# Recognizing a Charged Strand and Its Flanks on a Ribonuclease Inhibitor-Like Protein

A surface that mixes charged side chains, exposed backbone and small hydrophobic patches poses a problem of exchange: each polar group that a binder covers gives up water and needs a suitable replacement. An antibody Fv faced such a surface on the ribonuclease inhibitor-like protein of Megalobrama amblycephala.

Target sequence: MSFNDLQDSGVKLLSDGLKSPNCQLEKLRLCGCKVTDIGCGYLASALRSNPSHLRELDLRGNNLGESGVKMLSDLLNDPNCTLNKFMYVEQ

Starting antibody: VH: QVQLRESGPGLVKPSQTLSLTCTVSGDSITRFSTEWNWIRQRPGRGLEWIGYIDRHGDTDYNPSLRSRIAISLETAKNQLSLRLSSVSAADTAIYYCARETLGLSPSYSFWAFDFWGQGTLVTVSS VL: DIQMTQSPSSLSASVGDRVTITCRASHNLTFLLNWYQQKPGKAPKLLIYAASHLTSGVPSRFSGSGSRTDFTLTISSLQPEDFAAYYCQQYWDYPYTFGQGTRLEIK

A model of the two together, with the target as the first chain:
């Protein structure tokens, strides 16, 4: 699943959907969507609320910052979270 | 310290199922942020990615082979397996298993095949 | 599928030569490209990741450059142990694909 130019406010809306117990999305692509550390916070909260389905998160082409990267990379070592692949590339 | 070792029959007849096992030592196949891959190399040709399995048992396969492939984990034995059905001479190859792990830097993430087994030759011949 | 085209397919060179191998992708990879070295009878080994970063223990005579669709592996002064096959590999998207390989032989 991929989106373009979603920005942090769009990520918040998407994250509200990801929290739903009926959401079984396994792979999410948000490449080049102008996501910042704010959007990373929304995604991290959503994945903690619904940790059993998403396995890959692709945020390449965003400006996440160190804080954004850390919030999401911490999920990779959380035994309650299924996230196994987190992709990002500077700029 | 990490070692991967492929094993299985070296000769398989056409239309049968090729069955291989990869035994991992010095690491756990349930390791976080890791995908366990099968890759093959046909005679006189380059490398071809077959597919992966992760610690949850989730797989993704090369579309060219998807209808014939099954990759599975045997966590109790720290092993993964490859089954390739309905083989032909075109499936003659050296088969490798490889570990793919996430590397992180402040600016980017990357994925690479950082450990490979030594490979096992499977010949498909009548 | 993302097509990876290496050039040349084979190359003869002498110890001390500067060697350049190119890899061209059918899709913009940014810099999500790896290089592998494979010696005869051995499994491939990771040489360079993210187009330009040397794996730990790889000699500094190896370098990688390029971005988007055009990538280059350079060996600045060829040594006897560098005679091998070299493969580029994209990890932008599944299926992962490799270049067809470049065999580097002693002249």
């Amino acid at each position: 699943m991929s989106f373009n130019d979603l920005q942090d406010s769009g990520v918040k809306l998407l994250s509200d959907g990801l929290k739903s117990p009926n959401c079984q999305l396994e792979k999410l692509r948000l490449c080049g969507c102008k996501v910042t550390d704010i959007g990373c916070g929304y995604l991290a909260s959503a994945l903690r609320s619904n940790p059993s389905h998403l396995r890959e998160l692709d945020l390449r082409g965003n400006n996440l910052g160190e804080s954004g990267v850390k919030m999401l990379s911490d999920l990779l070592n959380d035994p309650n979270c299924t996230l196994n692949k987190f992709m990002y590339v500077e700029q | 310290q990490v070692q991967l070792r492929e094993s299985g029959p070296g000769l398989v007849k056409p239309s049968q199922t090729l069955s291989l096992t990869c035994t991992v030592s010095g690491d756990s196949i349930t390791r976080f942020s890791t995908e366990w891959n099968w890759i093959r190399q046909r005679p006189g040709r380059g490398l071809e990615w077959i597919g992966y399995i992760d610690r949850h048992g989730d797989t993704d396969y090369n579309p060219s082979l998807r209808s014939r492939i099954a990759i599975s984990l045997e966590t109790a034995k720290n092993q993964l397996s490859l089954r390739l059905s309905s083989v032909s001479a075109a499936d003659t190859a050296i088969y490798y298993c490889a570990r793919e792990t996430l590397g992180l830097s402040p600016s980017y993430s990357f994925w690479a095949f950082d450990f490979w087994g030594q490979g096992t030759l499977v010949t498909v011949s009548s | 599928d993302i097509q990876m085209t290496q050039s040349p397919s084979s190359l003869s060179a002498s110890v001390g030569d500067r060697v350049t191998i190119t890899c061209r992708a059918s899709h913009n990879l940014t810099f999500l490209l790896n290089w592998y070295q494979q010696k005869p009878g051995k499994a491939p080994k990771l040489l360079i990741y993210a187009a330009s970063h040397l794996t730990s223990g790889v000699p500094s005579r190896f370098s990688g450059s390029g971005s988007r669709t055009d990538f280059t592996l350079t060996i600045s002064s060829l040594q006897p142990e560098d005679f091998a096959a070299y493969y580029c590999q994209q990890y932008w998207d599944y299926p992962y694909t490799f270049g067809q390989g470049t065999r580097l032989e002693i002249k």

All structures and binding effects described here came from computation, not measurement. Residues were numbered sequentially along each chain, without an antibody numbering scheme. Each variant was made from the best design so far, the incumbent.

## The target's strand and the residues around K85

With heavy-chain Y108F, the complex was predicted to be about as stable as before. Both rings lay against target V89, and the hydrogen bond to target Y88 survived because it came from the antibody's backbone. The hydroxyl appeared dispensable, but the starting design remained the incumbent.

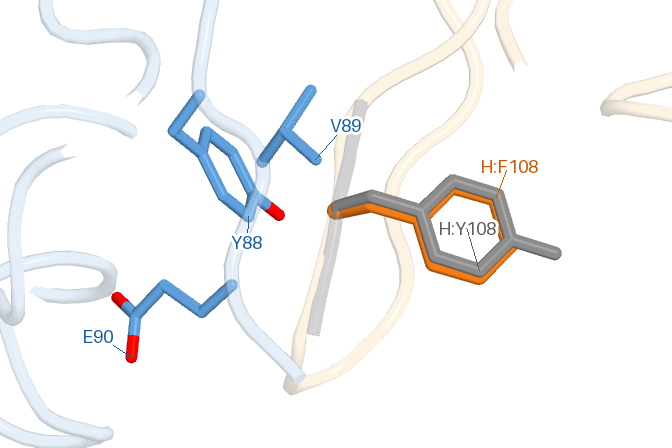
Heavy-chain Y108F is shown with the old side chain in gray, the new in orange, and target Y88, V89 and E90 in blue. In every panel, a dashed line is a polar contact in that particular model; a bond that most other predictions lack is treated as absent in the text.

Heavy-chain W111Y was evaluated next and gave a tighter predicted binder. Tryptophan had rested against target K85. Tyrosine kept that contact and added a hydrogen bond to the backbone of target F86, suggesting that this part of the strand rewarded a ring with a well-placed polar tip. This variant became the incumbent.

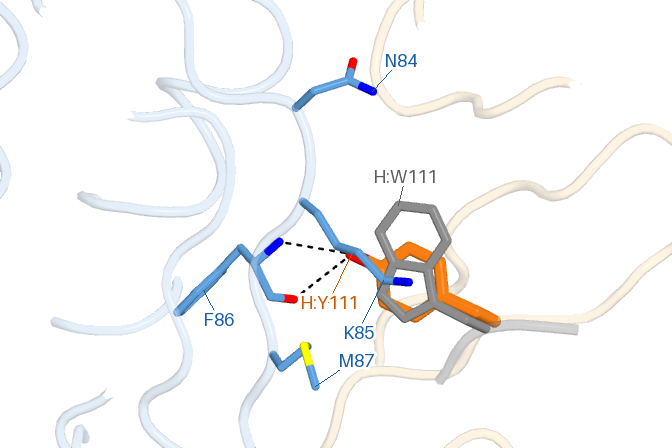
Heavy-chain W111Y is shown beside target N84, K85, F86 and M87.

Once heavy-chain F32H/Y111W and light-chain F31L were in the sequence, predicted affinity was lower. Histidine exchanged packing against target N77 and P79 for a hydrogen bond to the L76 backbone. Tryptophan reached target M87 but lost the bond to F86, and leucine gave up the contact with target V89. Undoing W111Y probably contributed, although the three effects were not separated.

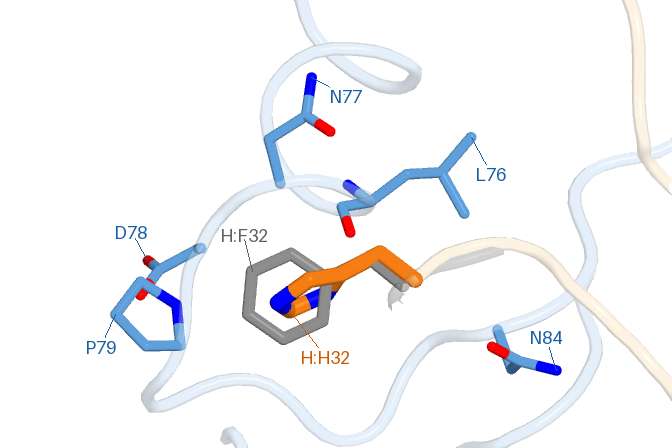
Heavy-chain F32H is shown with target L76, N77, P79 and N84.

In the model, heavy-chain E100L/P106V seemed to bind more strongly than the incumbent. Leucine surrendered a salt bridge and only grazed target K85, while valine, like proline, scarcely reached the target. Elsewhere, light-chain Y94 gained a hydrogen bond to target E56, and heavy-chain D58 approached the like charge of target E26. These contacts did not readily explain the gain. Both mutations were carried forward.

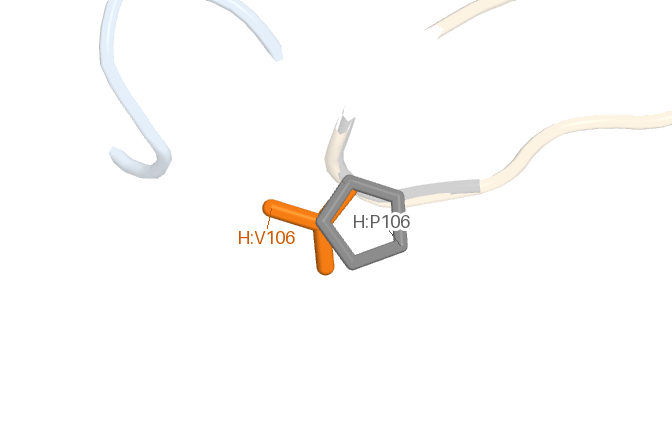
Heavy-chain P106V is shown with no target residue near enough to be drawn.

As far as predicted binding went, light-chain Y96F was detrimental. Removing the hydroxyl removed a hydrogen bond to target K85, and bonds to target T82 and E56 disappeared elsewhere. A partly covered lysine needs polar partners, and this tyrosine probably supplied a useful one.

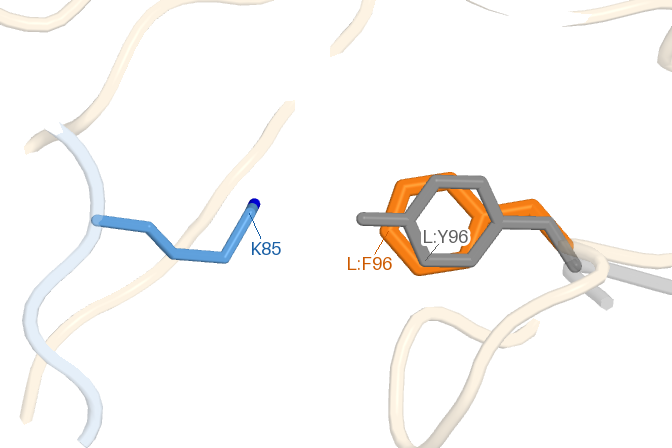
Light-chain Y96F is shown beside target K85.

## The helix and the flanking arginines

The model's verdict on heavy-chain D54P/L102Y was greatly impaired binding. Proline abolished the aspartate's salt bridge to target R55, and neighboring heavy-chain R55 lost its hydrogen bond to target N84. Tyrosine kept leucine's contact with target L76 and added packing and a hydrogen bond at F86. The polar losses, or proline's constraint on the loop, may have outweighed those additions.

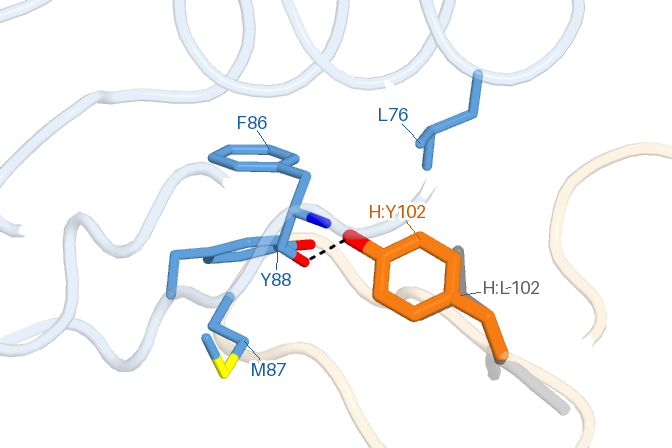
Heavy-chain L102Y is shown with target L76, F86, M87 and Y88.

With heavy-chain S33D, the complex was expected to be far less stable. Serine had hydrogen-bonded to the backbone of target L76 and, through its own backbone, to target N84. Aspartate lost both bonds and merely leaned on L76. A carboxylate cannot donate a hydrogen bond, so it probably made a poor neighbor for the carbonyls at the end of the helix.

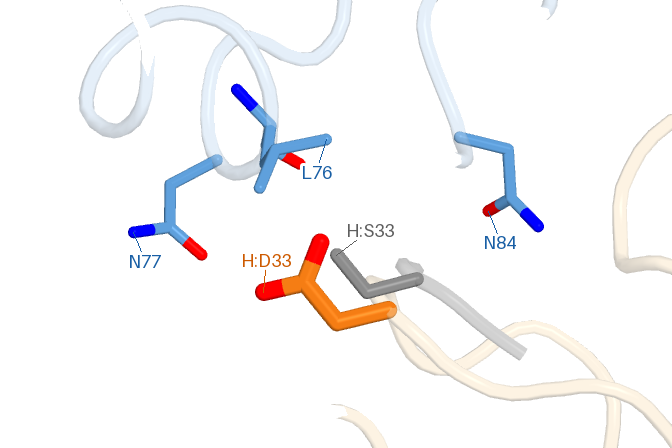
Heavy-chain S33D is shown near target L76, N77 and N84.

Light-chain W92S, when evaluated, gave a looser predicted binder. Serine kept the backbone hydrogen bond to target R60 and added another bond, but the packing against that arginine vanished, as did the contact of light-chain L32 with target V89. A broad aromatic face apparently served this arginine better than a small polar group.

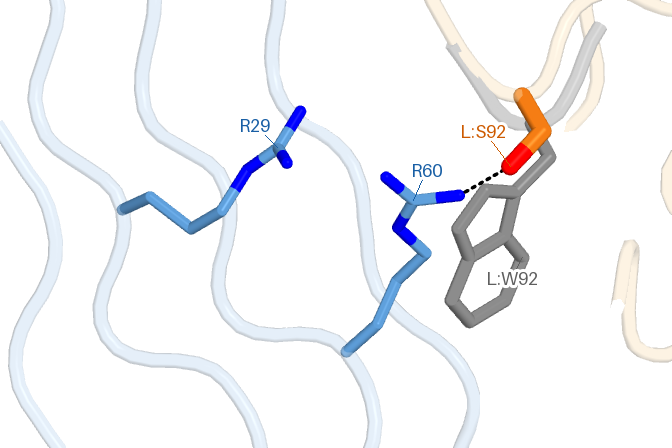
Light-chain W92S is shown with target R29 and R60.

Once heavy-chain L100H and light-chain L32R were present, computed affinity was far lower. The heavy-chain leucine had hardly met target K85, whereas the light-chain leucine had nestled against target R60 and V89. The variant could not be placed reliably on the target, so its contacts were unknown. Repulsion between the new arginine and target R60 was one plausible cause.

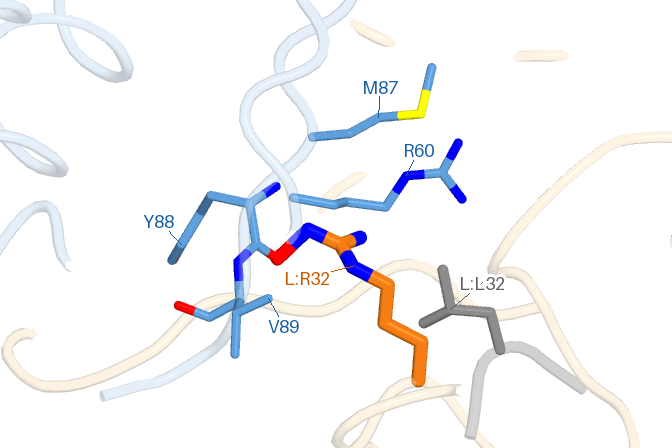
Light-chain L32R is shown with target R60, M87, Y88 and V89.

## CDR-H3 along the target's C-terminal loop

Heavy-chain S107D seemed, by prediction, to bind about as strongly as the incumbent. Its hydrogen bond to target E90 joined backbone to backbone, which probably explained the tolerance for a different side chain. Heavy-chain L102 slipped away from target L76 without evident cost. The mutation was not kept.

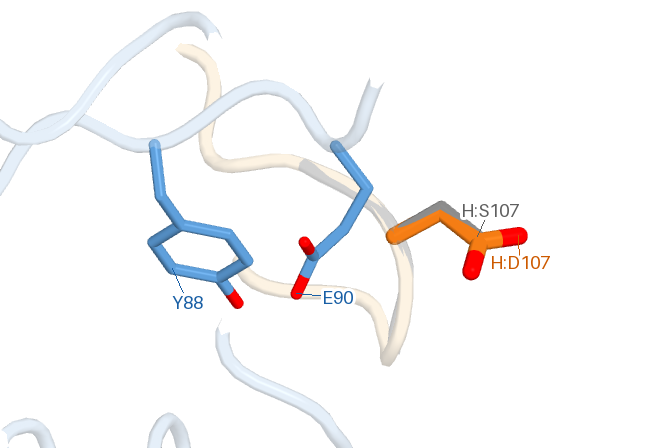
Heavy-chain S107D is shown beside target Y88 and E90.

For modelled binding, heavy-chain L102Y/Y108W was detrimental. Tyrosine lay against target K85, F86 and M87 instead of L76, while tryptophan lost the former hold on target Y88 and V89. The antibody shifted, gaining contacts with target K85, N84 and R60 but pulling heavy-chain F32 off target N77 and P79. The enlarged loop may no longer have fitted the original arrangement.

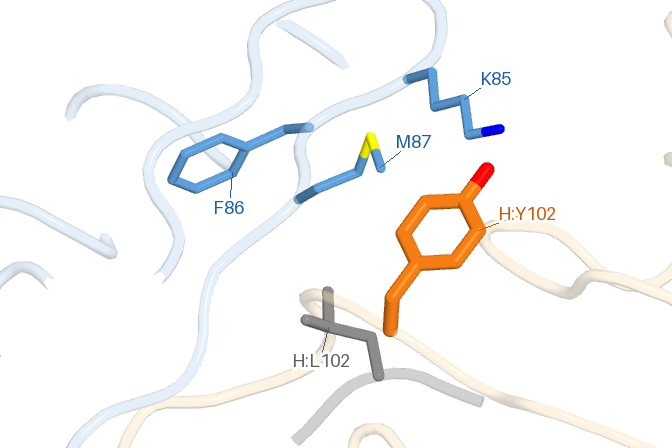
Heavy-chain L102Y is shown with target K85, F86 and M87, the old binder superimposed on the new pose.

For heavy-chain S107R with light-chain L32R, the model returned severely impaired binding. Serine had shared a backbone bond with target E90, and leucine had covered target R60 and V89, but no dependable structure showed what replaced these contacts. Both variants containing L32R had now behaved alike, which cast suspicion on that mutation without isolating it.

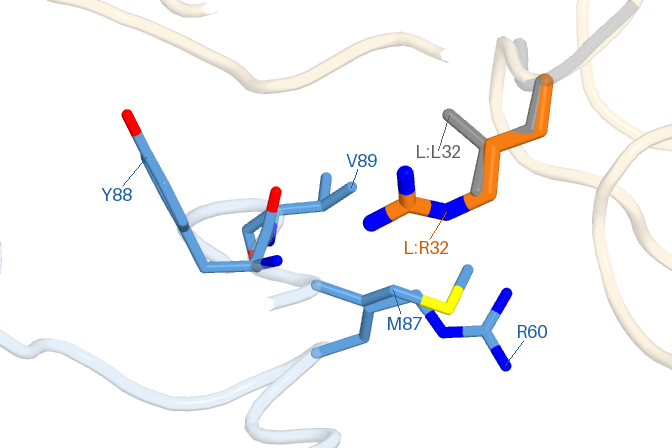
Light-chain L32R is shown with target R60, M87, Y88 and V89, the variant superimposed on the earlier design's pose.

With heavy-chain Y108W alone, the complex was predicted to be much less stable. Tryptophan still touched target V89, but the backbone bond to target Y88 was lost, along with the salt bridge from heavy-chain D54 to target R55. Since phenylalanine had been tolerated, the indole's bulk was a likelier cause than the missing hydroxyl.

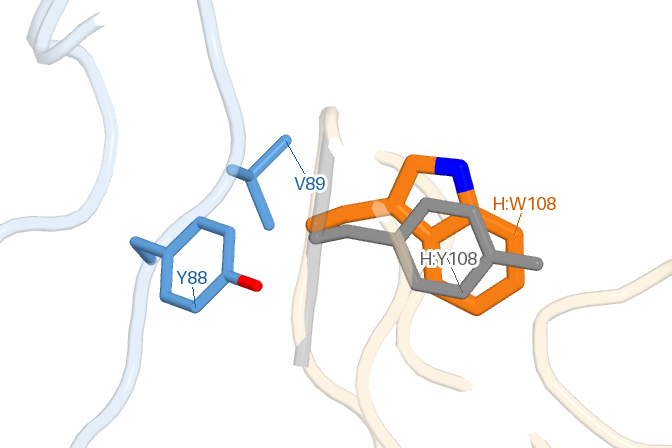
Heavy-chain Y108W is shown beside target Y88 and V89.

## The surface around target L76, N84 and R55

Heavy-chain F32N/Y111W was evaluated with light-chain T30D and gave a far looser predicted binder. Asparagine only skimmed the surface where phenylalanine had covered target L76, N77 and P79. Tryptophan spread over target K85, F86 and M87 but again lacked the bond to the F86 backbone. Aspartate sat closer to target V89 than threonine had. The two heavy-chain losses offered a plausible explanation, though their shares were unknown.

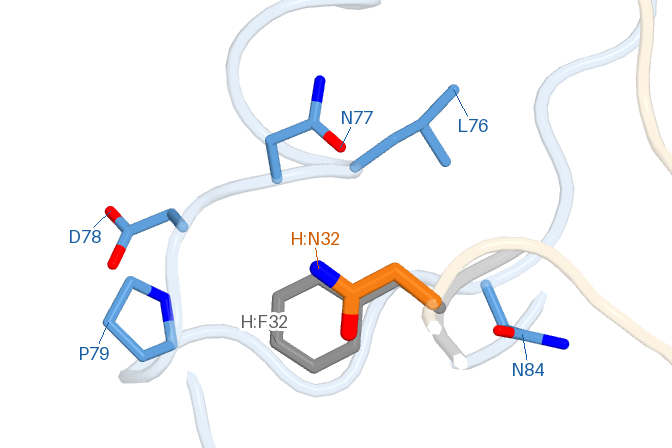
Heavy-chain F32N is shown with target L76, N77, P79 and N84.

Once heavy-chain D54L/H56Q was introduced, expected affinity was much lower. Leucine lay against target R55 and N84 but could not replace the salt bridge to R55. Glutamine preserved histidine's bond to the backbone of target T82 without its packing, and bonds to target E56 and N84 disappeared elsewhere. As with D54P, losing the aspartate was a reasonable suspect, but it was never replaced alone.

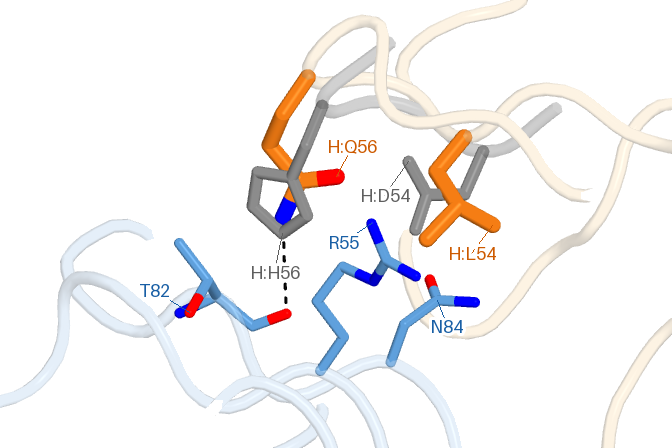
Heavy-chain D54L/H56Q is shown with target R55, T82 and N84.

Heavy-chain L102V appeared in the model to bind about as strongly as the incumbent. The shorter side chain no longer reached target L76, but heavy-chain L104 took up that contact, perhaps compensating. The incumbent was retained.

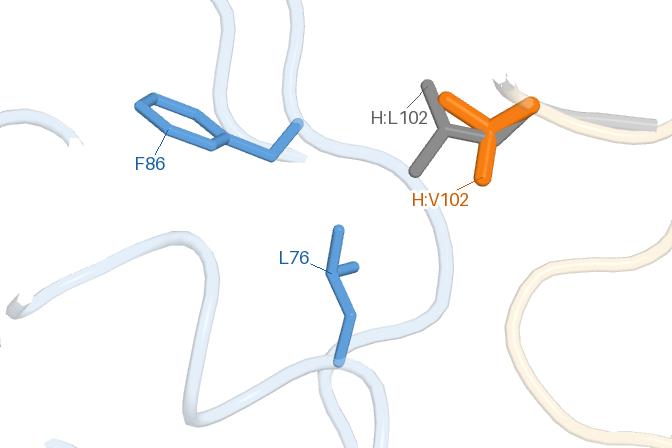
Heavy-chain L102V is shown near target L76 and F86.

As far as computed binding went, heavy-chain D60S with light-chain Y96G was detrimental. Serine forfeited a salt bridge to target K27, and glycine a hydrogen bond to target K85, with neither finding a lasting substitute. Heavy-chain contacts with target R55 and L76 were also lost. The result agreed with Y96F, leaving the cost of D60S uncertain.

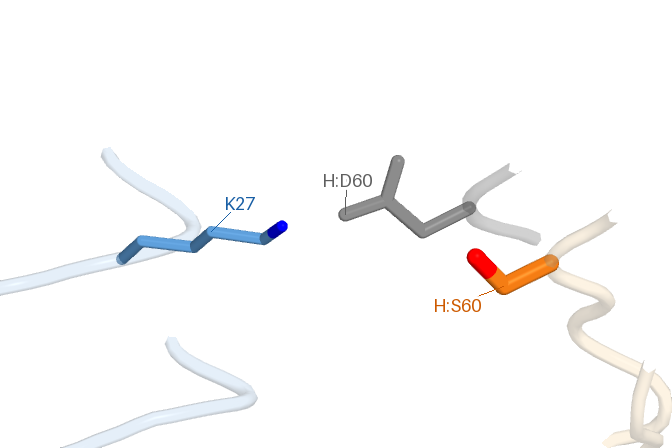
Heavy-chain D60S is shown beside target K27.

The prediction for heavy-chain S33R/E35F/L104I was greatly improved binding. Arginine exchanged serine's bonds for hydrogen bonds to target N77 and the backbone of S73, consistent with a helix that preferred donors to aspartate. Phenylalanine settled against target N84, removing both the glutamate's salt bridge to K85 and its unfavorable proximity to target E56. Isoleucine packed against target S73 and F86, whereas leucine had met Y88.

Elsewhere, heavy-chain D54 and S107 gained hydrogen bonds to target N84 and E90, respectively, while heavy-chain T34 and Y52 lost theirs. No single mutation could be credited, and all three were kept.

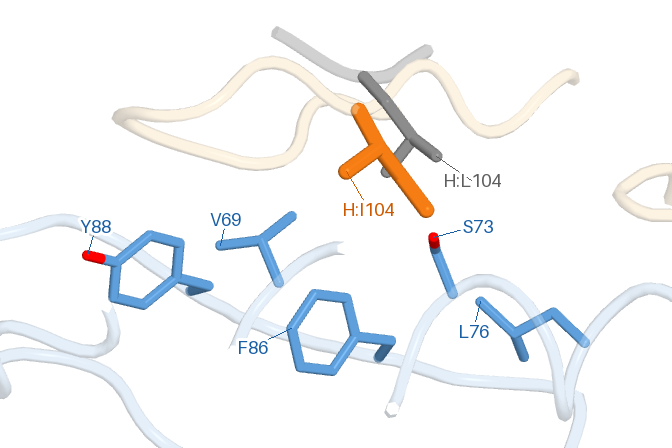
Heavy-chain L104I is shown among target V69, S73, L76, F86 and Y88.

## The interface as a whole

The best design combined heavy-chain S33R/E35F/E100L/L104I/P106V/W111Y with an unchanged light chain. It was predicted to bind far better than the starting antibody, and its interface was modelled with confidence.

Best design: VH: QVQLRESGPGLVKPSQTLSLTCTVSGDSITRFRTFWNWIRQRPGRGLEWIGYIDRHGDTDYNPSLRSRIAISLETAKNQLSLRLSSVSAADTAIYYCARLTLGISVSYSFYAFDFWGQGTLVTVSS VL: DIQMTQSPSSLSASVGDRVTITCRASHNLTFLLNWYQQKPGKAPKLLIYAASHLTSGVPSRFSGSGSRTDFTLTISSLQPEDFAAYYCQQYWDYPYTFGQGTRLEIK

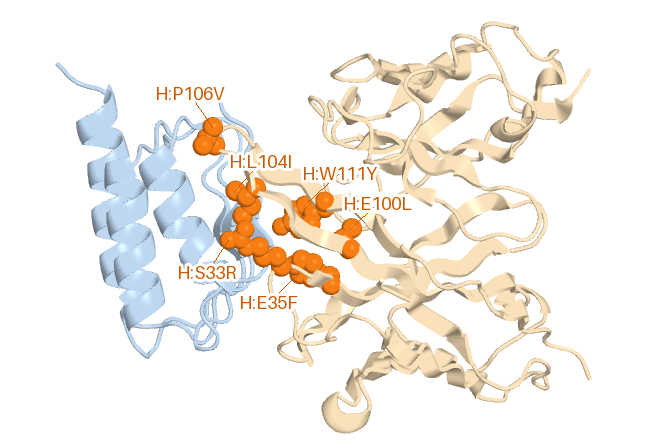
The whole final complex is shown with the target in pale blue, the antibody in pale orange, and side chains that differ from the start as orange spheres.

Along the target's strand and C-terminal loop, the predictions favored hydrogen bonds to exposed backbone, supplied by heavy-chain Y111 and S109, and a single aromatic ring at heavy-chain 108 against target V89. Target K85 was best served by tyrosines, including the hydroxyl of light-chain Y96. Both of its salt bridges to the antibody were given up in improved variants.

On the helix side, they favored phenylalanine at heavy-chain 32 and a hydrogen-bond donor at 33, with arginine doing best in the company of hydrophobic heavy-chain F35 and I104. Target R60 was suited by the broad ring of light-chain W92. Combined mutations also argued, less directly, for keeping light-chain L32 nonpolar and heavy-chain D54 acidic.

The predictions disfavored aspartate at heavy-chain 33, tryptophan at heavy-chain 108 or 111, loss of the hydroxyl at light-chain 96 and, probably, a positive charge at light-chain 32 beside target R60.